# Designing a helical minibinder against acylphosphatase

The target is a bacterial acylphosphatase, a small enzyme that hydrolyses acyl phosphates. Its site combines a glycine-rich loop, a helix bearing aromatic side chains and a neighbouring loop, with charged residues around the rim.

Target sequence: MQGAVLIEARRIRVTGRVQGVGFRYFSCEQARRQGLLGWVQNEPDGAVTGWLQGNTEAVQRMLLWLEQGPDAARVLLLEVETCELDPGLQGFDIRR

The starting binder, 86 residues forming three helices: SEILAELARLDDRVDRDIEEAFPGGGDRELVDRLRRMAGEVNRLAREADRLPPDSPEAQRLYRRQRRTLLRMLRIIDRQIARRRAQ

Every structure and binding effect described here is predicted by computation, and none is measured.

At the start, the binder's Val14, Ala38, Val41 and Leu69 gather around target Val21, while its Ile18 rests against target Tyr25 and Phe26. All replacements are in the binder. Each variant is built on, and compared with, the best design so far, called the baseline.

## The charged rim

Is predicted binding lost with arginine 35 to histidine and alanine 38 to tyrosine? Both sit on helix 2, where Arg35 touches target Phe26 and forms a salt bridge with target Asp71, and Ala38 meets target Val21.

Result: Yes, predicted binding declines, and the baseline stays. No reliable pose emerges. Tyrosine may be too large for alanine's space, though the pair cannot be separated here.

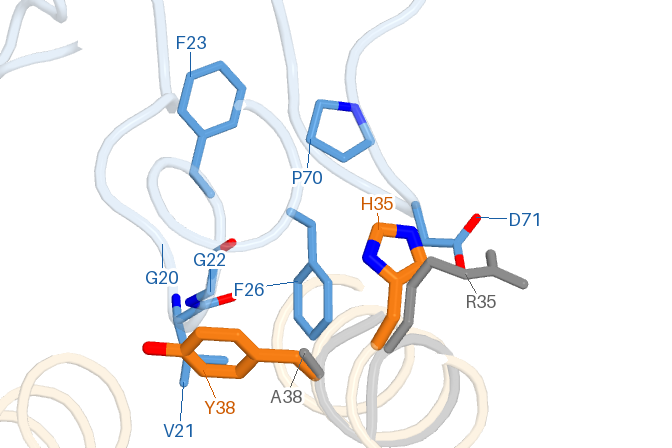
Arginine 35 to histidine and alanine 38 to tyrosine, overlaid on the baseline pose near target Val21, Phe26 and Asp71, with old side chains gray, new ones orange and target residues blue. Each close-up shows one of several predicted models, with close polar atoms joined by dashes; the text counts only contacts that most of the models share.

What happens to predicted affinity when glutamate 19 to isoleucine and arginine 46 to tryptophan are introduced? Glu19, on helix 1, touches target Tyr25 and pairs with target Arg32. Arg46, on helix 2, lies against the like-charged target Arg74.

Result: Predicted affinity falls, and neither is kept. The binder's placement becomes uncertain. Removing a repulsion may not repay putting two hydrophobic groups on a charged rim.

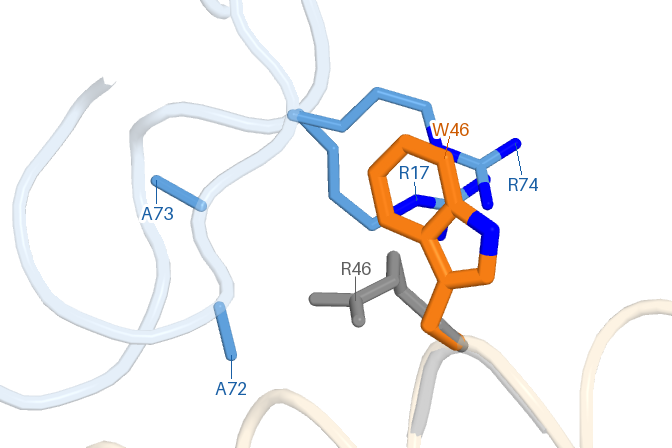
Arginine 46 to tryptophan, overlaid on the baseline pose near target Arg17 and Arg74.

Does aspartate 15 to lysine with arginine 50 to glutamate improve predicted binding, or is it a liability? Asp15, on helix 1, forms a salt bridge with target Arg24, and Arg50, on helix 2, lies near target Arg74.

Result: It is a predicted liability and is dropped. No dependable complex is found, but lysine would face a positive arginine, plausibly outweighing any attraction gained at position 50.

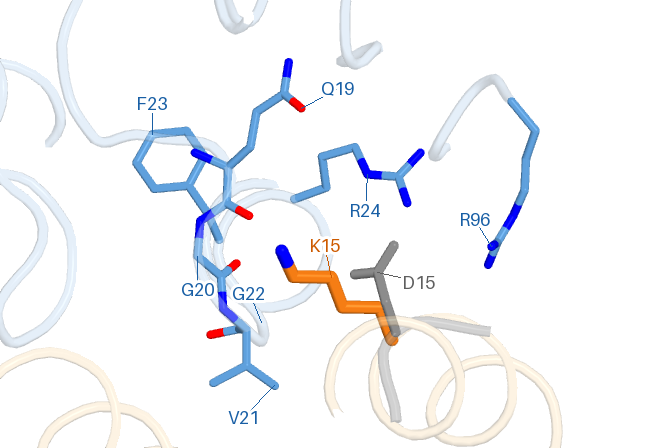
Aspartate 15 to lysine, overlaid on the baseline pose near target Gly22 and Arg24.

If we introduce arginine 43 to lysine, arginine 46 to lysine and aspartate 49 to arginine, should we expect improvement? Of these helix 2 residues, only Arg46 steadily touches the target, at its Arg74.

Result: No, expect a decline, so the baseline stands. The pose is unresolved. Extra positive charge may be unwelcome beside the target's arginines.

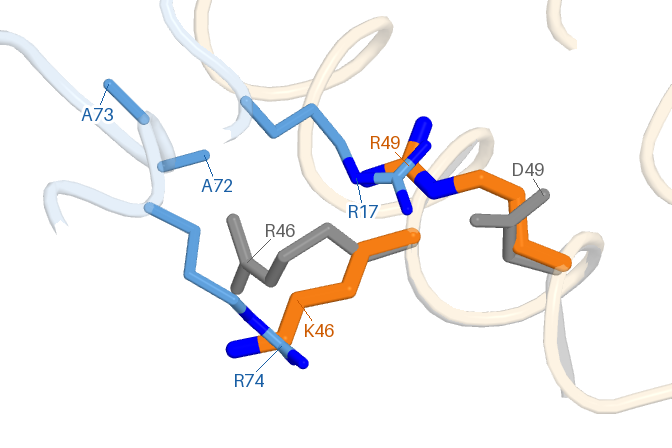
Arginine 46 to lysine and aspartate 49 to arginine, overlaid on the baseline pose near target Arg17 and Arg74.

## Helix 1 and the target's loops

After aspartate 15 to threonine and glutamate 19 to tyrosine, how well should this binder bind? These acids pair with target Arg24 and Arg32 respectively.

Result: Probably less well than before, by prediction, and both are discarded. The model settles on no pose. Neither newcomer can form a salt bridge, which may explain the decline.

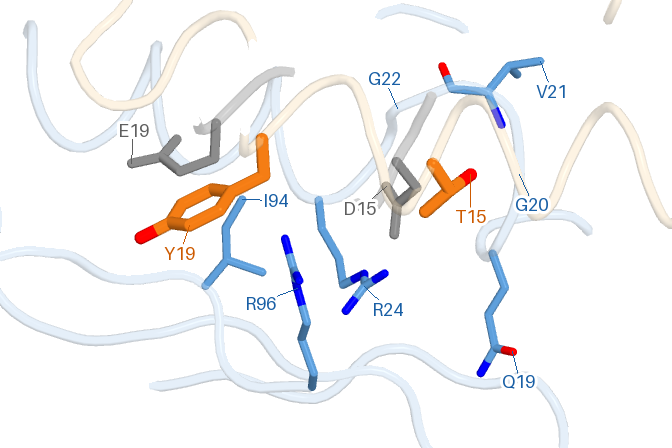
Aspartate 15 to threonine and glutamate 19 to tyrosine, near target Arg24 and Ile94.

Is predicted binding lost with aspartate 11 to tyrosine and aspartate 15 to glutamine? Asp11 touches target Val21, one helical turn from Asp15 and its bridge to target Arg24.

Result: Yes, modelled binding declines, and the baseline is unchanged. Although the geometry is uncertain, every variant lacking Asp15 has now lost ground, suggesting that a short acid suits this spot.

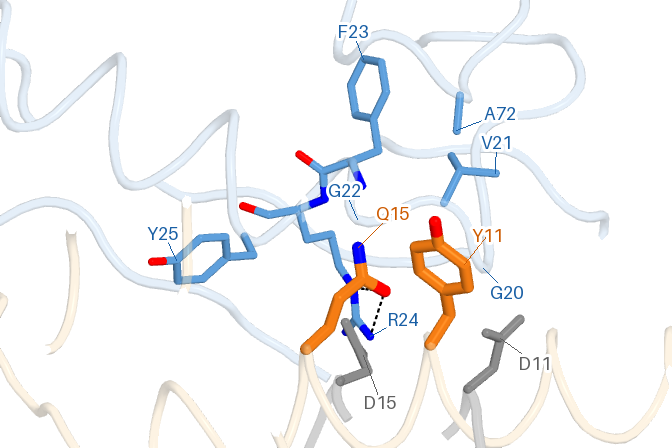
Aspartate 11 to tyrosine and aspartate 15 to glutamine, near target Val21 and Arg24.

What happens to predicted affinity with glutamate 19 to serine, arginine 35 to asparagine and arginine 43 to glutamine? Glu19 bridges to target Arg32 and Arg35 to target Asp71, while Arg43 has no lasting partner.

Result: Computed affinity falls, and none is retained. No clear pose emerges. The shorter, neutral side chains probably surrender packing and charge pairing without compensation.

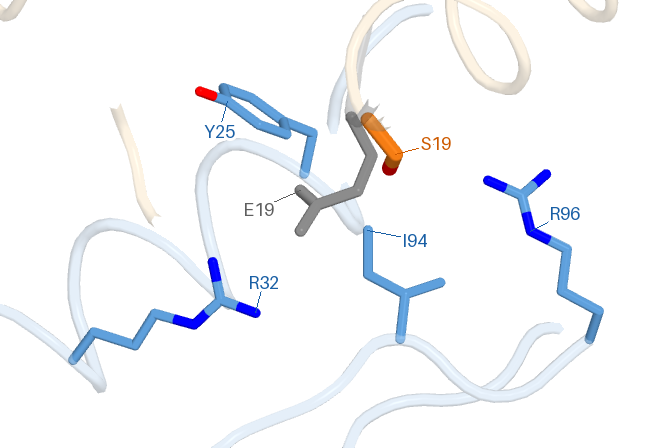
Glutamate 19 to serine, overlaid on the baseline pose near target Tyr25 and Arg32.

Does glutamate 19 to arginine with asparagine 42 to phenylalanine improve predicted binding, or is it a liability? Glu19 contacts target Tyr25 and Arg32, and Asn42, on helix 2, touches target Ala72.

Result: It improves predicted binding greatly, and both enter the baseline. Arg19 trades the old contacts for target Ile94, while Phe42 lies against target Arg17, Ala73 and Arg74. Asp11 gains a hydrogen bond to the backbone of target Val21, and Asp15 to that of target Val21 and Gly22. The binder's Arg46 and Leu69 lose their packing against target Arg74 and Val21 respectively.

An aromatic ring offers arginine side chains a broad surface, and may help seat helix 1 against the glycine-rich loop. Neither replacement can take sole credit, but the bridge to target Arg32 is evidently dispensable here.

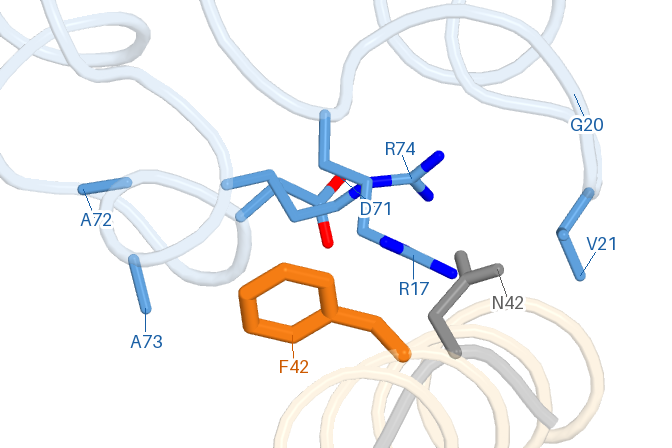
Asparagine 42 to phenylalanine, near target Arg17, Ala73 and Arg74.

If we introduce aspartate 11 to phenylalanine and phenylalanine 42 to tyrosine, should we expect improvement? Asp11 touches target Gly20 and bonds to the backbone of target Val21. Phe42 meets target Arg17, Ala73 and Arg74.

Result: No, expect a steep decline, and the baseline holds. The binder cannot be placed reliably. Phenylalanine cannot make aspartate's hydrogen bond, and tyrosine's hydroxyl may crowd its neighbours, so either could be responsible.

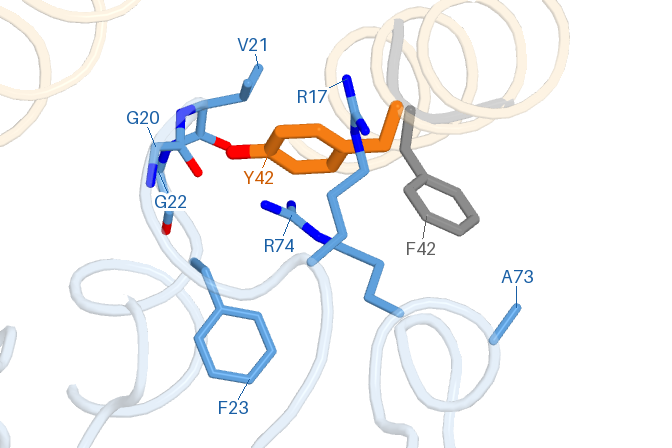
Phenylalanine 42 to tyrosine, overlaid on the baseline pose near target Arg17, Ala73 and Arg74.

## Around the target's Phe26

After aspartate 12 to glutamate, glycine 26 to isoleucine and arginine 35 to histidine, how well should this binder bind? Asp12 on helix 1 and Gly26 in the following loop make no steady target contact. Arg35 now rests against target Phe26, Pro70 and Asp71.

Result: Probably better than before, by prediction, and all three are carried forward. His35 keeps those neighbours, adds target Trp65 and hydrogen-bonds to target Asp71. Elsewhere, binder Arg28 gains packing against target Arg33, and binder Val14 leaves target Val21.

Histidine's compact polar ring plausibly suits this aromatic patch with an acid at its edge, though the other replacements may contribute. Its earlier setback, on a different baseline, now points toward the accompanying Tyr38.

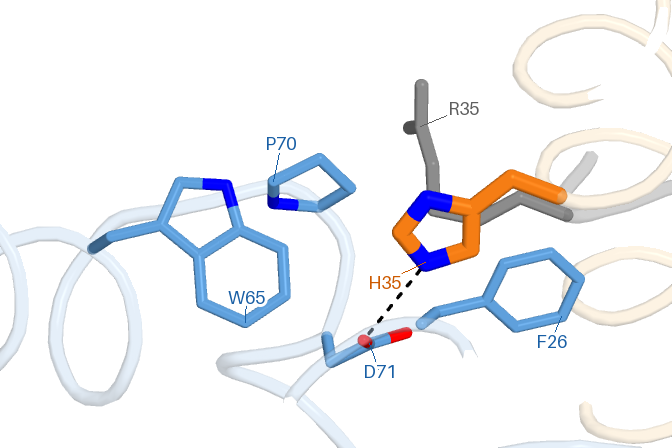
Arginine 35 to histidine, near target Phe26, Trp65, Pro70 and Asp71.

Is predicted binding lost with aspartate 11 to glutamate and histidine 35 to glutamine? Asp11 holds target Gly20 and Val21, and His35 contacts target Phe26, Trp65, Pro70 and Asp71.

Result: No, predicted binding is roughly preserved, though the baseline stays. Gln35 keeps the hydrogen bond to target Asp71 but misses target Trp65. Glu11 only touches target Val21, without the backbone bond, and binder Val14 returns to that valine. These small trades may cancel.

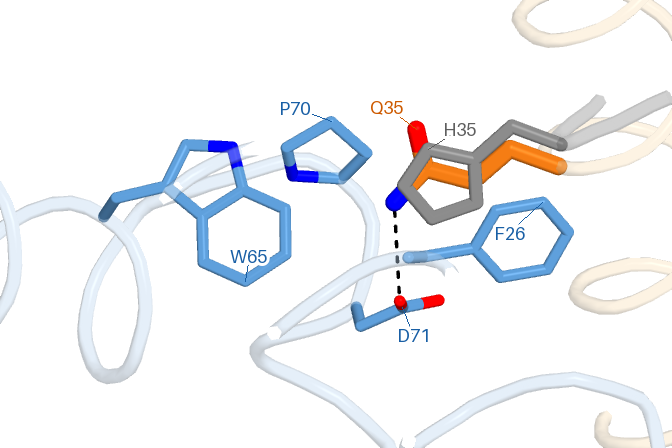
Histidine 35 to glutamine, near target Phe26, Trp65, Pro70 and Asp71.

What happens to predicted affinity with histidine 35 to valine and alanine 38 to tyrosine? His35 bonds to target Asp71, and Ala38 nestles against target Val21 and Phe26.

Result: Predicted affinity falls sharply, and both are rejected. No trustworthy pose remains. Valine's side chain cannot hydrogen-bond, and this second setback involving Tyr38 again suggests crowding.

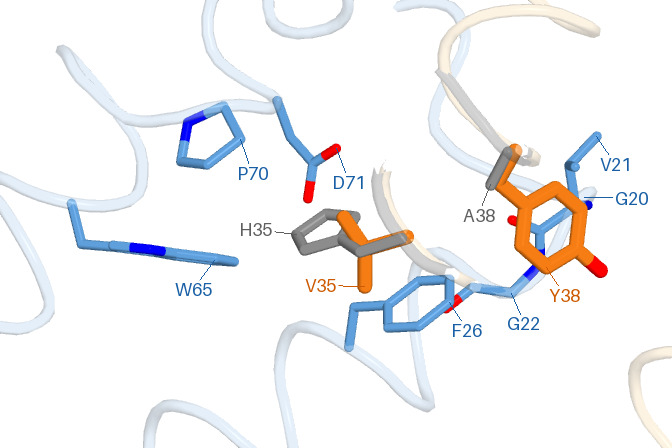
Histidine 35 to valine and alanine 38 to tyrosine, overlaid on the baseline pose near target Val21, Phe26 and Asp71.

Does aspartate 11 to glutamate with isoleucine 18 to proline improve predicted binding, or is it a liability? Asp11 bonds to the backbone of target Val21, and Ile18 covers target Tyr25 and Phe26.

Result: It is a severe predicted liability and is set aside, with no settled pose. Since Glu11 is tolerated in another variant, proline is the likelier cause: it can kink helix 1 and offers the aromatic rings less surface.

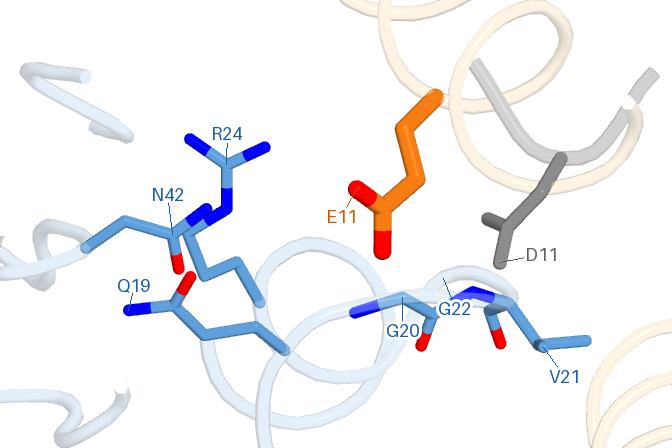
Aspartate 11 to glutamate, overlaid on the baseline pose near target Gly20 and Val21.

## The flanks of the interface

If we introduce aspartate 32 to leucine and alanine 45 to proline, should we expect improvement? On helix 2, Asp32 forms a salt bridge with target Arg33, and Ala45 just grazes target Arg17.

Result: No, expect a large decline, and neither is adopted. The complex is poorly defined. Leucine forfeits the charge pair and proline probably disrupts the helix, but their shares are unknown.

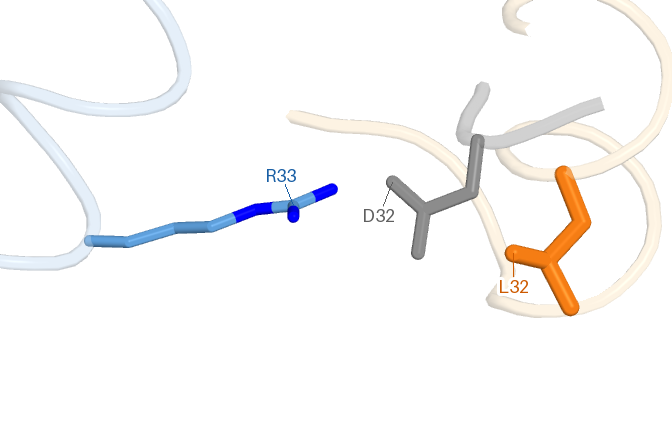
Aspartate 32 to leucine, overlaid on the baseline pose near target Arg33.

After aspartate 11 to methionine and phenylalanine 22 to methionine, how well should this binder bind? Asp11 engages target Gly20 and Val21, while Phe22, in the binder's loop, makes a backbone hydrogen bond to target Tyr25.

Result: Probably far less well, by prediction, so the baseline remains. No convincing pose appears. Methionine may suit the target's polar backbone poorly, and losing the Phe22 ring could loosen the binder's loop.

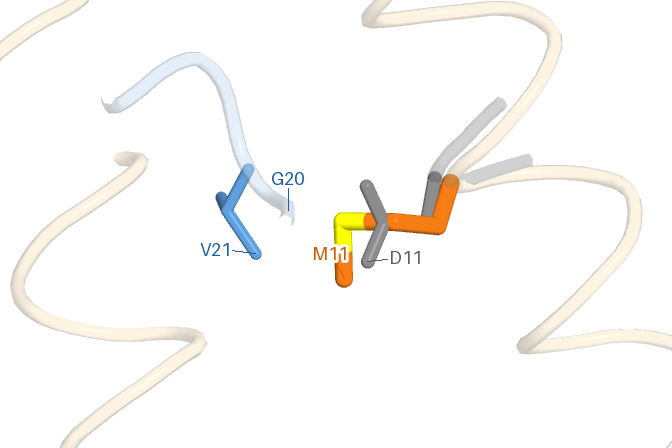
Aspartate 11 to methionine, overlaid on the baseline pose near target Gly20 and Val21.

Is predicted binding lost with aspartate 27 to asparagine, histidine 35 to glycine and phenylalanine 42 to asparagine? The loop residue Asp27 has no regular target partner. His35 occupies the patch around target Phe26, and Phe42 lies against target Arg17, Ala73 and Arg74.

Result: Yes, computed binding declines greatly, and the variant is dropped. Its placement is unresolved. Removing both rings probably strips away packing, and glycine may also weaken helix 2.

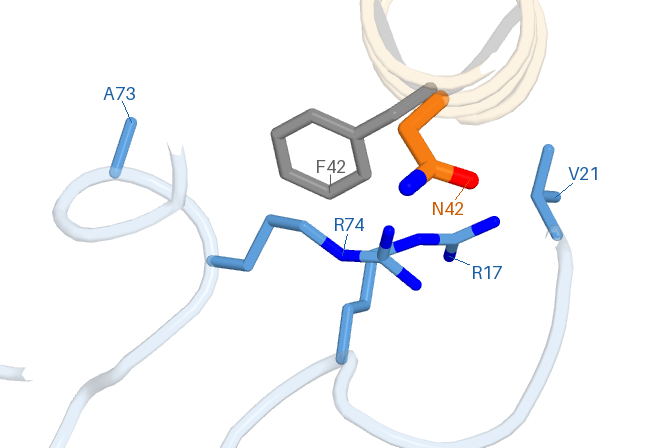
Phenylalanine 42 to asparagine, overlaid on the baseline pose near target Arg17, Ala73 and Arg74.

What happens to predicted affinity with alanine 8 to glutamate and threonine 68 to valine? Neither Ala8 on helix 1 nor Thr68 on helix 3 steadily touches the target.

Result: Predicted affinity rises, and both join the baseline. Neither new residue makes a steady target contact, so contacts do not explain the gain. A steadier fold or long-range attraction to the target's arginines is possible.

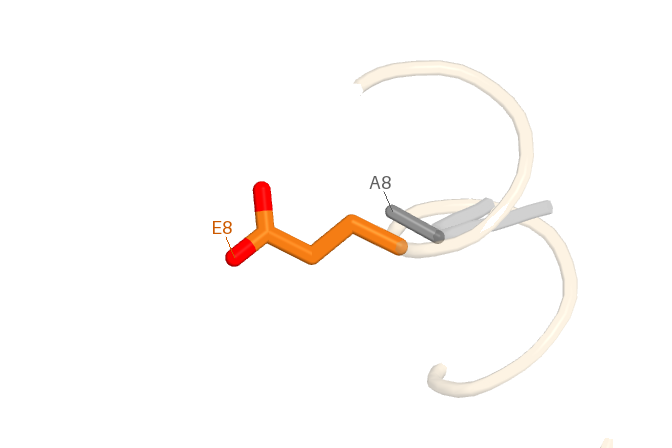
Alanine 8 to glutamate, with no target residue near enough to draw.

## The interface as a whole

This last variant is the best overall, with far better predicted binding than the start and a confidently modelled interface.

Its sequence: SEILAELERLDERVDRDIREAFPGGIDRELVDRLHRMAGEVFRLAREADRLPPDSPEAQRLYRRQRRVLLRMLRIIDRQIARRRAQ

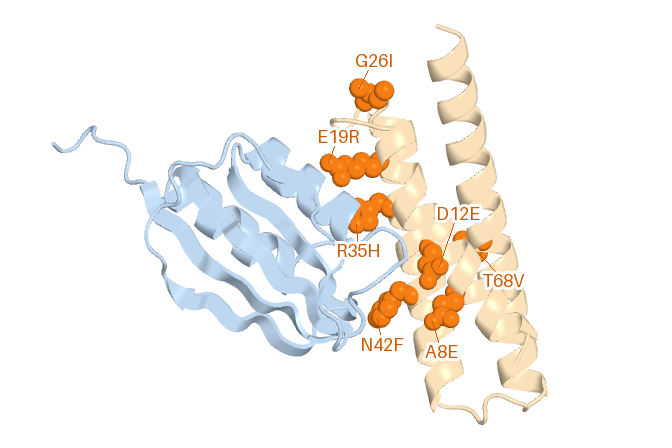
The final complex, with the target pale blue, the binder pale orange and side chains that differ from the start as orange spheres.

What does this target want? Because replacements always come in groups, each preference is an inference. The predictions favor a hydrophobic centre, with the binder's Ile18, Val31, Leu34, Ala38, Val41 and Met72 covering target Val21, Tyr25 and Phe26. Beside it, they favor phenylalanine at binder position 42, against target Arg17 and Arg74, and histidine or glutamine at 35, hydrogen-bonding to target Asp71.

They also favor acids facing the glycine-rich loop: Asp15 for its backbone and target Arg24, and aspartate at 11, where glutamate appears tolerable. At the rim of the final model, binder Asp32 and Asp49 pair with target Arg33 and Arg17 respectively, and binder Arg19 touches target Ile94 and bonds to its backbone.

The predictions argue against bulk at binder position 38, hydrophobic side chains at 11, losing the acid at 15, valine or glycine at 35, and proline within either contacting helix.